# Antibody variants against a YjdM C-terminal domain protein

The target was a bacterial protein, the YjdM C-terminal domain-containing protein.

Target sequence: MSDIVVKDSNGTVLVDGDSVTTVKDLKVKGTSETLKRGTLVKNIRLTGRAGEIECNTKKVKGLVLRTEFLKKA

Starting antibody Fv: VH: EVQLVQSGAEVKKPGESLKISCKGSGYKSTNAIIGWVRQMPGKGLEWMGMIFIGVGNTRYSPSFQGQVTISADKSITTAYLQWSSLKASDTAMYYCARFRITKPGRFMDPWGQGTLVTVSS VL: DIVMTQTPLSSPVTLGQPASISCRSSQSLLRIFGNTYLSWLQQRPGQPPRLLIYKVSNRASGVPDRFSGSGAGTDFTLKISRVEAEDVGVYYCMQVSDLPFTFGGGTKVEIK

Folding the sequences together gives this model.
Amino acid sequence: MSDIVVKDSNGTVLVDGDSVTTVKDLKVKGTSETLKRGTLVKNIRLTGRAGEIECNTKKVKGLVLRTEFLKKA
Amino acid sequence: EVQLVQSGAEVKKPGESLKISCKGSGYKSTNAIIGWVRQMPGKGLEWMGMIFIGVGNTRYSPSFQGQVTISADKSITTAYLQWSSLKASDTAMYYCARFRITKPGRFMDPWGQGTLVTVSS
Amino acid sequence: DIVMTQTPLSSPVTLGQPASISCRSSQSLLRIFGNTYLSWLQQRPGQPPRLLIYKVSNRASGVPDRFSGSGAGTDFTLKISRVEAEDVGVYYCMQVSDLPFTFGGGTKVEIK
């Protein structure tokens, strides 16, 4: 089995507990919520897949975001 | 075969500094995450924190933030745990372990053999 | 911090009989895609911890099939179907779902 390395849009490695900001508006699937560009998302968690992270917002738990749209804060 | 080999036992006095090591083999340091775990005599396990060796990022348990420094030398795939001023209450066994994030799961494997640190007057 | 509570503290068992160890978390360990990052570790006398089970029920390489894990959410169980002399030691559950990572208090398995 191979270790998963998750990187933000700039190639910066992300790990559990990191904070990220969105680099564009991101629509939240299945809701009317949009994370506007520059939104701070704290305490991310890795999913075991490259290119994505799991996070919570006030309104949505277990939200998955693509790291190509994220920048480490 | 992945192995973690820790530095030898230490006998120290309160107020002395100490840096113990955890050397890895059998994997590339660019992906390695090493955690440190304390086991006080006769007690259970406590997660102290971890370091991503390739880039030097650290995460500390709140209980250990500011109490120890976790660092690494990626050129020799080695993580360190250090104290600037030891206390008698630092007497414990200290383990390193590799934290893995893989498609099948997340886990701590393998573990080093442990480093006994004894701090006494 | 997620508190992990193990019961019993001590489990004396007759050789060849089953043992069952409970671990309860103060918060759900459930993550996205149904993942739950609950591990079981074995620490034999005088030895470092050894990974037995990861992600609730997956045996690590080289772990005998008499060890099995189960559970969900906040309640987890490690079972040893037929305890052998080499199984003497302390068993810990550990969650790596959220920082800080935390361990249960341990359960000592011994032969009576």
């Amino acid at each position: 089995m191979s270790d998963i390395v998750v990187k933000d849009s700039n190639g910066t490695v992300l790990v559990d507990g990191d904070s990220v900001t969105t680099v564009k508006d991101l629509k939240v699937k299945g809701t009317s919520e949009t994370l506007k560009r520059g939104t701070l998302v704290k305490n991310i968690r890795l999913t075991g897949r490259a290119g994505e992270i799991e996070c919570n917002t006030k309104k949505v738990k277990g939200l998955v975001l693509r790291t190509e749209f994220l920048k480490k804060a | 075969e992945v192995q973690l080999v820790q530095s030898g036992a230490e006998v120290k006095k309160p107020g002395e500094s100490l840096k113990i090591s955890c050397k890895g083999s059998g994997y590339k340091s660019t992906n390695a995450i090493i955690g440190w775990v304390r086991q006080m005599p006769g007690k259970g396990l406590e997660w102290m924190g971890m370091i991503f060796i390739g880039v030097g990022n650290t995460r500390y348990s709140p209980s250990f933030q500011g109490q120890v420094t976790i660092s690494a030398d990626k050129s020799i795939t080695t993580a360190y745990l250090q104290w600037s001023s030891l206390k008698a209450s630092d007497t414990a066994m200290y383990y390193c372990a590799r934290f893995r994030i893989t498609k099948p799961g997340r886990f701590m494997d393998p573990w080093g053999q442990g480093t006994l640190v004894t701090v006494s007057s | 911090d997620i508190v992990m509570t193990q019961t019993p503290l001590s489990s004396p068992v007759t050789l060849g009989q089953p043992a069952s160890i409970s671990c309860r978390s103060s918060q759900s360990l459930l993550r996205i895609f149904g993942n739950t990052y609950l591990s079981w570790l074995q620490q034999r006398p005088g030895q470092p911890p050894r990974l037995l089970i990861y992600k609730v029920s997956n045996r690590a390489s080289g772990v005998p099939d008499r060890f099995s894990g189960s559970g969900a959410g906040t309640d987890f169980t490690l079972k040893i179907s037929r305890v052998e002399a080499e199984d003497v030691g302390v068993y810990y559950c550990m969650q790596v779902s959220d920082l800080p990572f935390t361990f249960g208090g341990g359960t000592k398995v011994e032969i009576k």

Every structure and binding outcome here was predicted by computer, and none was measured.

## Trial 1: H:F52H

We begin in CDR-H2 with H:F52H, where H:Phe52 rested against the target's Val15. (H: and L: mark the antibody's heavy and light chains, each numbered sequentially; target residues have no prefix.) The calculation favored the mutation, and it entered the working design. Histidine touched both Val13 and Val15, while hydrogen bonds appeared from H:Asn57 to Lys72 and from H:Arg59 to the Gly17 backbone. The smaller, more polar ring probably let the loop settle closer.

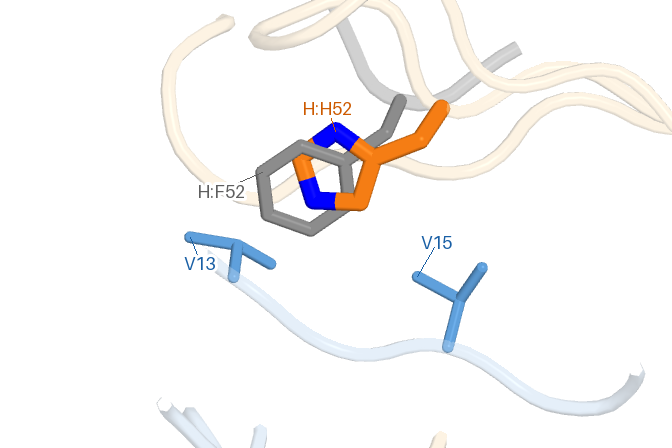
H:F52H, with the old side chain in gray, the new one in orange, and the target's Val13 and Val15 in blue. Only one of the repeated predictions is pictured each time, with dashes for its possible hydrogen bonds; the text goes by what most predictions agree on, which may be fewer bonds.

## Trial 2: H:M50N

Nearby, H:M50N replaced a methionine that only grazed Asp16. The calculation had no real preference, so methionine stayed. Asparagine found no lasting contact, and H:Asn57 lost its hold on Val15 and Asp18, which suggests that those contacts mattered little.

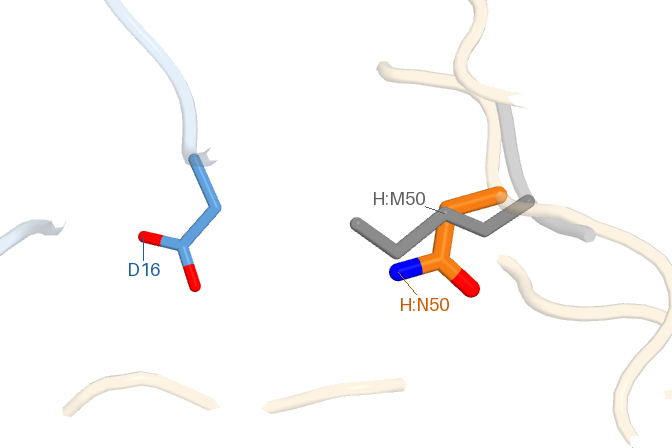
H:M50N beside the target's Asp16.

## Trial 3: H:I33L

Over in CDR-H1, H:I33L moved the branch point of a side chain that just brushed Val15. This was neither favored nor disfavored, and it was set aside. Leucine did pack against Val15, but the fuller contact brought no evident benefit.

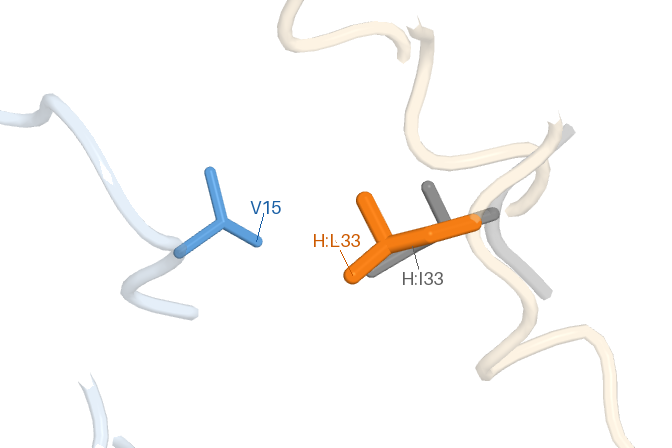
H:I33L and the target's Val15.

## Trial 4: L:F33L

Now to the light chain, where L:F33L removed a CDR-L1 ring that lay against Arg49. The result was about level, and phenylalanine remained. Leucine leaned on Thr47 and Val64 instead, with its backbone hydrogen-bonded to Glu54, while H:Asn57 lost its bond to Asp18. One set of contacts seems to have paid for another.

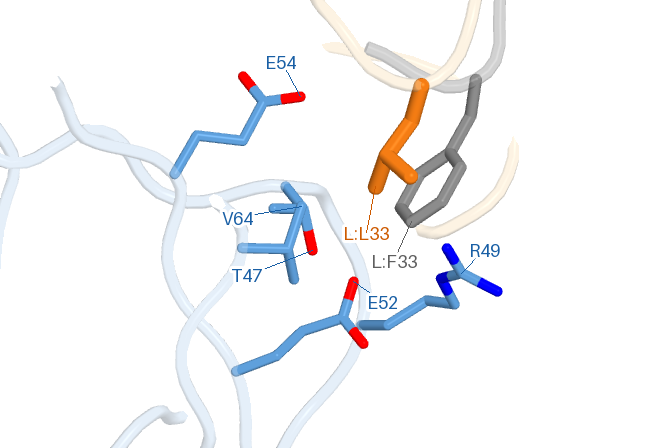
L:F33L among the target's Thr47, Arg49, Glu52, Glu54 and Val64.

## Trial 5: H:H52R

H:H52R put a long, positive side chain where histidine touched Val13 and Val15. It was disfavored by the calculation, so histidine was kept. Arginine held on to Val15 and made a salt bridge with Asp18, but it left Val13 and came close to the positive Lys72. H:Asn57 also lost its contacts with Val15, Asp18 and Lys72. Repulsion and a disturbed neighbor likely cost more than the salt bridge returned.

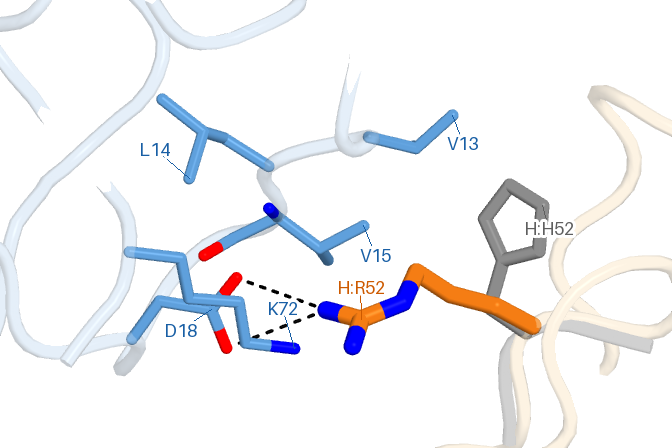
H:H52R with the target's Val13, Val15, Asp18 and Lys72.

## Trial 6: H:K103S

In CDR-H3, H:K103S shortened a lysine that scarcely reached Ile4 and Gly48. The calculation was indifferent, and the mutation was not kept. Serine skimmed the same residues, so neither length nor charge appeared important here.

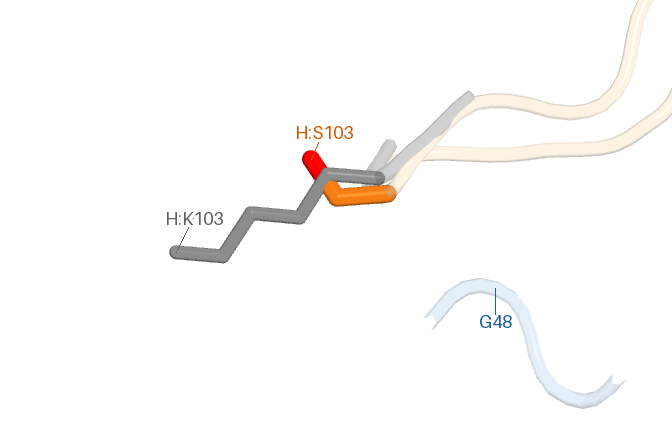
H:K103S near the target's Gly48.

## Trial 7: H:R100H and L:F33D

This trial paired H:R100H with L:F33D. H:Arg100, in CDR-H3, hydrogen-bonded to the Met1 backbone and lay along Asp3 in a salt bridge, while L:Phe33 rested on Arg49. The pair was strongly disfavored and was dropped. No reliable pose emerged, so we have no new contacts to inspect. Histidine may have lacked the reach and charge for Asp3, and aspartate may have been unwelcome near Glu52 and Glu54, but the trial could not separate these possibilities.

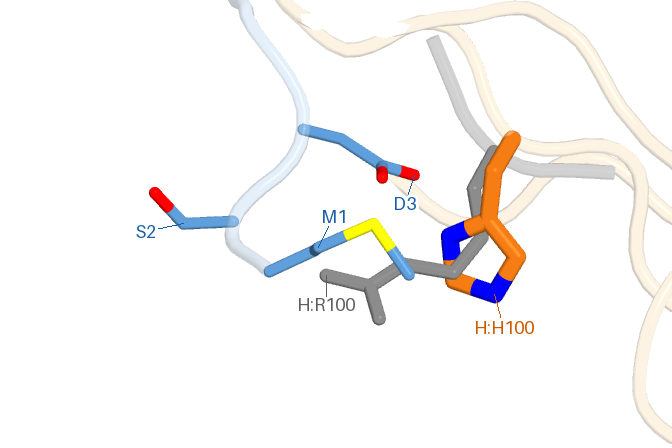
H:R100H with the target's Met1, Ser2 and Asp3.

## Trial 8: H:R100K

H:R100K changed that same arginine, the partner of Met1 and Asp3, while preserving its charge. The calculation disfavored it, and arginine stayed. Lysine still touched Asp3, but the salt bridge and the bond to Met1 were gone, and H:Thr102 slipped off Asp3. Charge alone was apparently insufficient: arginine's flat guanidinium group can donate hydrogen bonds across a wider span than lysine's amine.

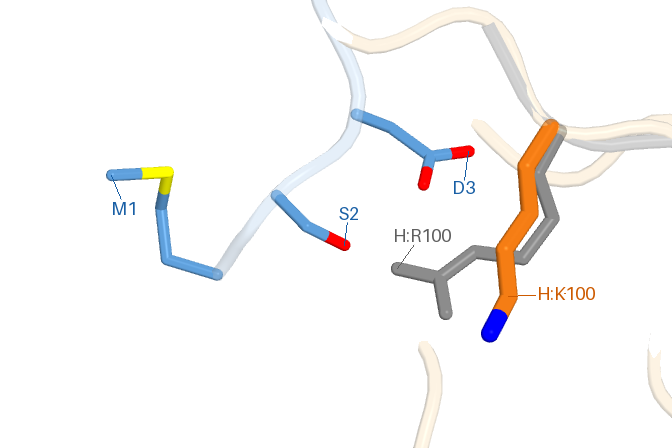
H:R100K beside the target's Met1, Ser2 and Asp3.

## Trial 9: L:L99V

In CDR-L3, L:L99V trimmed a leucine that sat against Asp16. This mutation was disfavored and left behind. Valine still met Asp16, while over on the heavy chain H:Asn57 traded Val15 and Asp18 for a hydrogen bond to the Val13 backbone. The shorter side chain may have shifted how the antibody sat, though the contacts do not clearly explain the result.

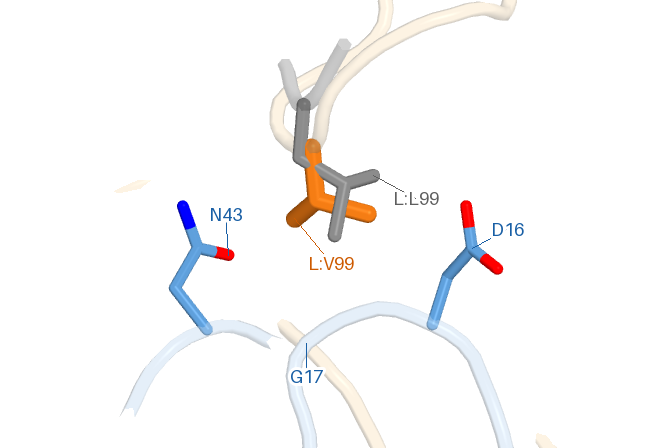
L:L99V with the target's Asp16, Gly17 and Asn43.

## Trial 10: L:I32V

L:I32V took a methyl group from a CDR-L1 isoleucine that lay on the strand residues Glu54 and Val64. Favored by the calculation, it joined the working design. Valine kept those contacts and also touched Gly62, and neighboring L:Phe33 now reached Val64. A little less bulk probably helped the loop fit against the strands.

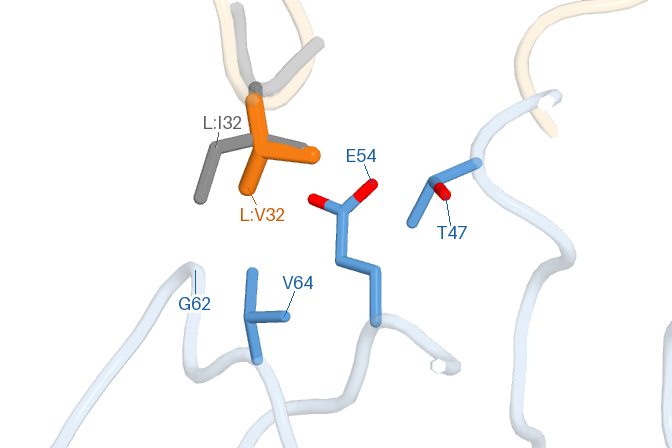
L:I32V against the target's Thr47, Glu54, Gly62 and Val64.

## Trial 11: H:N31V

Back in CDR-H1, H:N31V replaced an asparagine that touched Val5 and hydrogen-bonded to the Asp3 backbone. The outcome was essentially unchanged, so asparagine remained. Valine packed against Asp3 and Val5 without the hydrogen bond; H:Asn57 lost its bond to Lys72, and H:Arg100 its packing on Asp3. The added nonpolar contact may have roughly offset the losses.

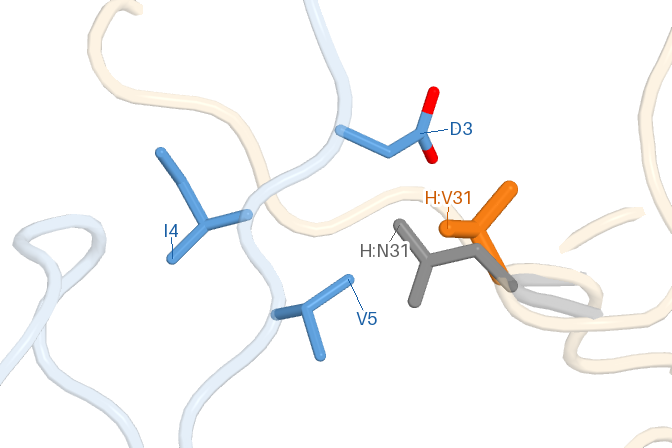
H:N31V alongside the target's Asp3, Ile4 and Val5.

## Trial 12: H:I101F

H:I101F enlarged a CDR-H3 residue that touched Leu46 and made a main-chain hydrogen bond with the Ile4 backbone. The calculation favored neither version, and isoleucine was retained. Phenylalanine preserved those interactions, spread onto Thr47 and Gly48, and bonded through its backbone to Asp3. However, H:Arg106 lost its bond to the Leu46 backbone, L:Phe33 left Val64, and L:Leu99 left Arg45. The ring seemingly gained its contacts at its neighbors' expense.

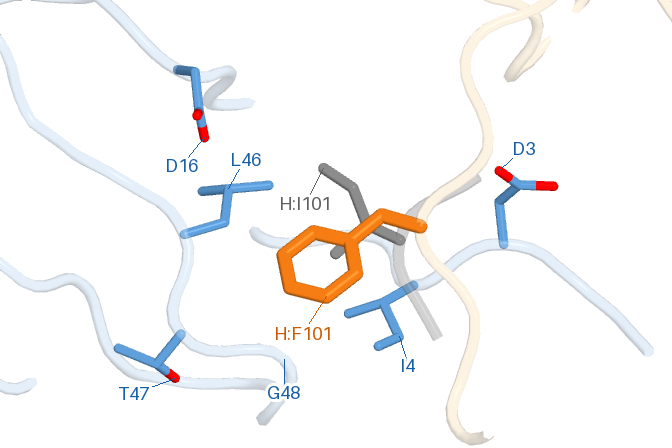
H:I101F among the target's Asp3, Ile4, Leu46, Thr47 and Gly48.

## Trial 13: L:R31Y

With L:R31Y, an aromatic ring replaced the CDR-L1 arginine that lay against Glu54. The calculation disfavored the exchange, and it went no further. Tyrosine settled on Arg45, Lys61 and Gly62, the backbones of L:Ser28 and L:Val32 bonded to Lys61, and H:Arg106 met Arg45. But L:Val32 came off Glu54 and Val64, and H:Asn57 off Lys72. The likely cost was a displaced loop, together with the loss of positive charge beside Glu54.

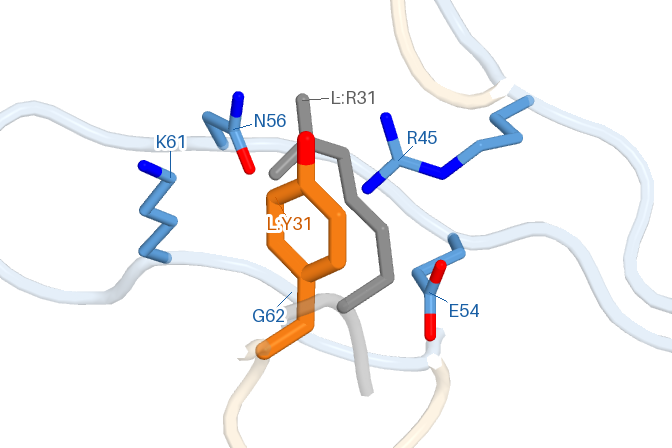
L:R31Y, with the old binder laid onto the new pose, near the target's Arg45, Glu54, Lys61 and Gly62.

## Trial 14: H:R98Y and L:D98Q

Here H:R98Y came with L:D98Q. Both original residues formed salt bridges, H:Arg98 from CDR-H3 to Asp3 and L:Asp98 from CDR-L3 to Arg45. The combination was disfavored, and neither mutation was kept. Tyrosine packed against Asp3 and hydrogen-bonded to it, whereas glutamine hardly reached Arg45. H:Arg100 also lost its bond to Met1 and its packing on Asp3, and L:Leu99 left Arg45. Neutral groups were probably poor substitutes for paired charges, though we cannot say which mutation mattered more.

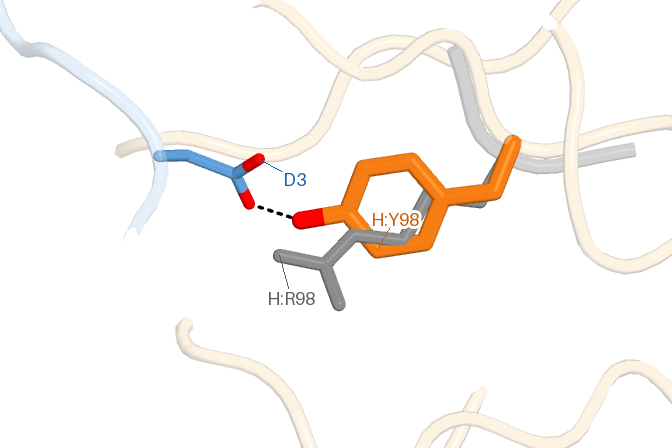
H:R98Y facing the target's Asp3.

## Trial 15: L:V32L and L:F101M

L:V32L altered the valine seated on Glu54, Gly62 and Val64, and L:F101M replaced a CDR-L3 ring in glancing contact with Asp16. The calculation disfavored this pair by a wide margin, leaving the working design as it was. Leucine kept Glu54 and Gly62 but missed Val64, and methionine had no stable target contact. H:Arg59 lost its bond to the Asp16 backbone, and L:Phe33 left Glu52. Leucine's shape may have fitted poorly, or L:Phe101 may have braced the antibody's own loops; either could account for the drop.

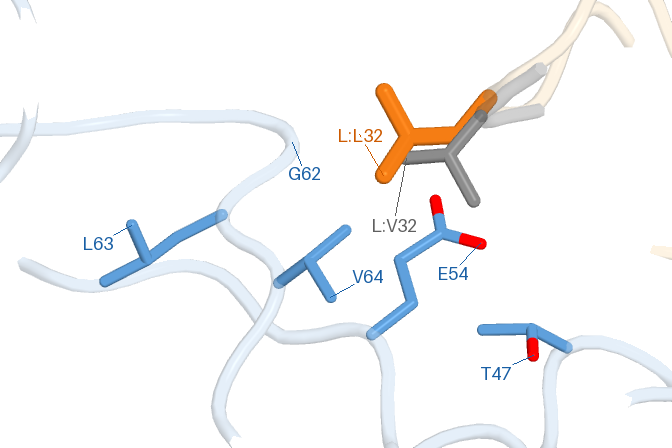
L:V32L with the target's Thr47, Glu54, Gly62 and Val64.

## Trial 16: H:R100K

H:R100K came up again, now with L:Val32 in place and the arginine still engaging Met1 and Asp3. Once more it was disfavored and discarded. This time lysine barely reached Asp3, H:Thr102 again lost that residue, and H:Asn57 lost Lys72. The same result in a second background strengthened the inference that arginine's geometry mattered.

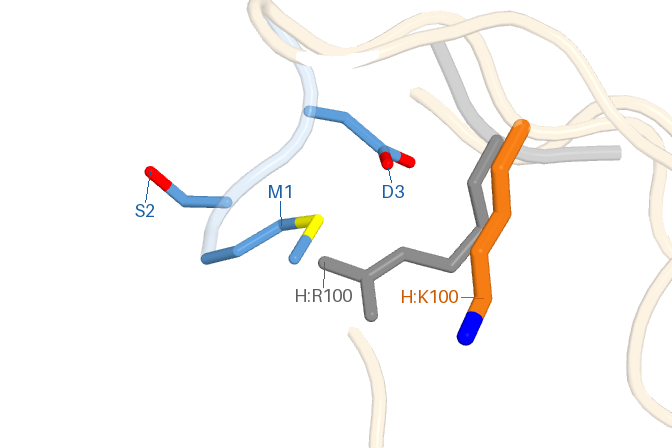
H:R100K near the target's Met1, Ser2 and Asp3.

## Trial 17: H:P104A

Further along CDR-H3, H:P104A replaced a proline that leaned on Met1. The calculation favored alanine, which became part of the working design. It made no consistent target contact in this model, so the contacts do not explain the gain. Perhaps removing proline's backbone constraint let the loop relax.

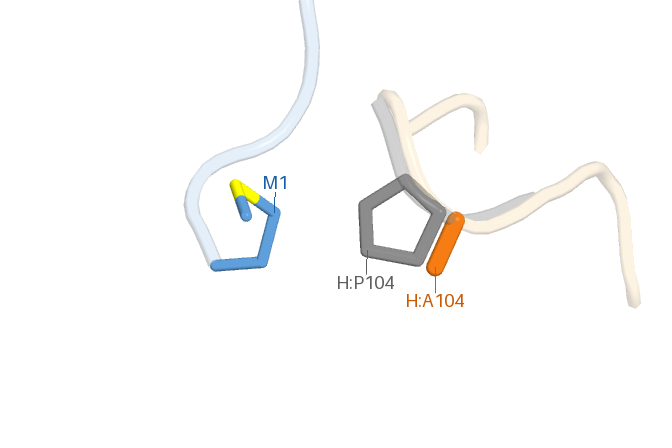
H:P104A and the target's Met1.

## Trial 18: H:N57A and L:F33Y

H:N57A shortened the CDR-H2 asparagine resting on Val15, while L:F33Y added a hydroxyl to the ring that by now touched Thr47, Arg49, Glu52 and Val64. Together they were favored by the calculation, and both were carried forward. Alanine only brushed Val15, and tyrosine lay against Arg49 and Glu52, hydrogen-bonding to the latter. That bond is a plausible source of the gain, but neither mutation was tested alone.

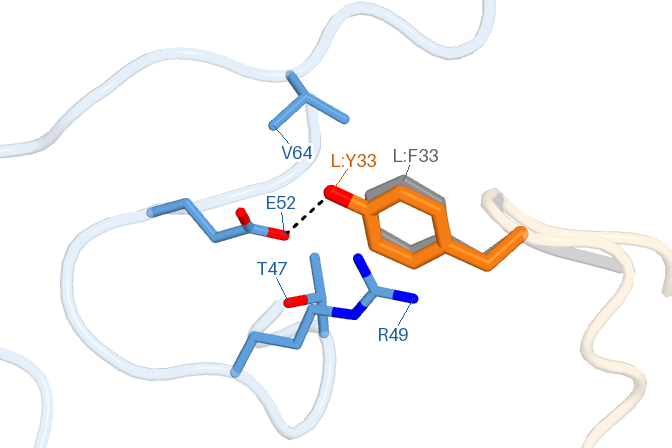
L:F33Y among the target's Thr47, Arg49, Glu52 and Val64.

## The design with H:F52H, H:N57A, H:P104A, L:I32V and L:F33Y

That working design was the best of the series. The calculation strongly favored it over the start and gave it a confidently predicted interface, in which H:Ala104 did touch Met1.

Its sequence: VH: EVQLVQSGAEVKKPGESLKISCKGSGYKSTNAIIGWVRQMPGKGLEWMGMIHIGVGATRYSPSFQGQVTISADKSITTAYLQWSSLKASDTAMYYCARFRITKAGRFMDPWGQGTLVTVSS VL: DIVMTQTPLSSPVTLGQPASISCRSSQSLLRVYGNTYLSWLQQRPGQPPRLLIYKVSNRASGVPDRFSGSGAGTDFTLKISRVEAEDVGVYYCMQVSDLPFTFGGGTKVEIK

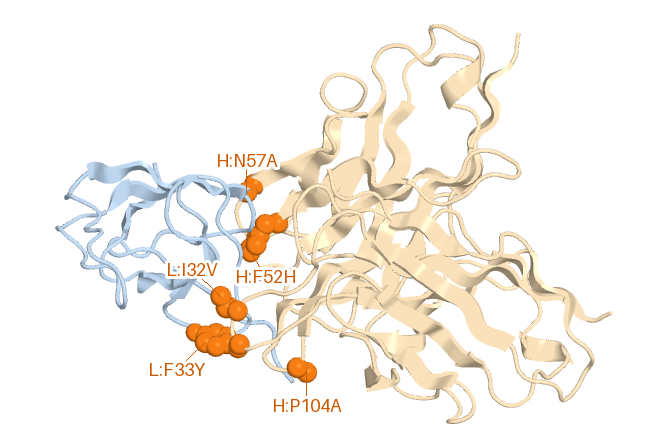
The whole final complex, with the target in pale blue, the binder in pale orange, and the side chains that differ from the start as orange spheres.

## What this target wants from a binder

The predictions favored, first, well-placed charges. At the target's N-terminus, H:Arg98 and H:Arg100 paired with Asp3, while H:Ile101 bonded backbone to backbone with Ile4. The evidence was clearest for H:Arg100, where even lysine fell short. Elsewhere L:Asp98 paired with Arg45, H:Arg106 with Asp16, and H:Arg59 with Asp18, although the last two arginines were never varied.

Second, they favored side chains sized to their sites: histidine at H:52 over Val13 and Val15, valine at L:32 on Glu54, Gly62 and Val64, and leucine at L:99 against Asp16. Arginine was preferred to tyrosine at L:31, and alanine to proline at H:104. Tyrosine at L:33, within bonding reach of Glu52, was favored in company with alanine at H:57. The substitutions tried at H:31, H:33, H:50, H:101 and H:103 made little difference.

Finally, the predictions argued against putting a positive charge beside Lys72, replacing salt bridges with neutral groups, and adding bulk that gains contacts for one residue while unseating its neighbors.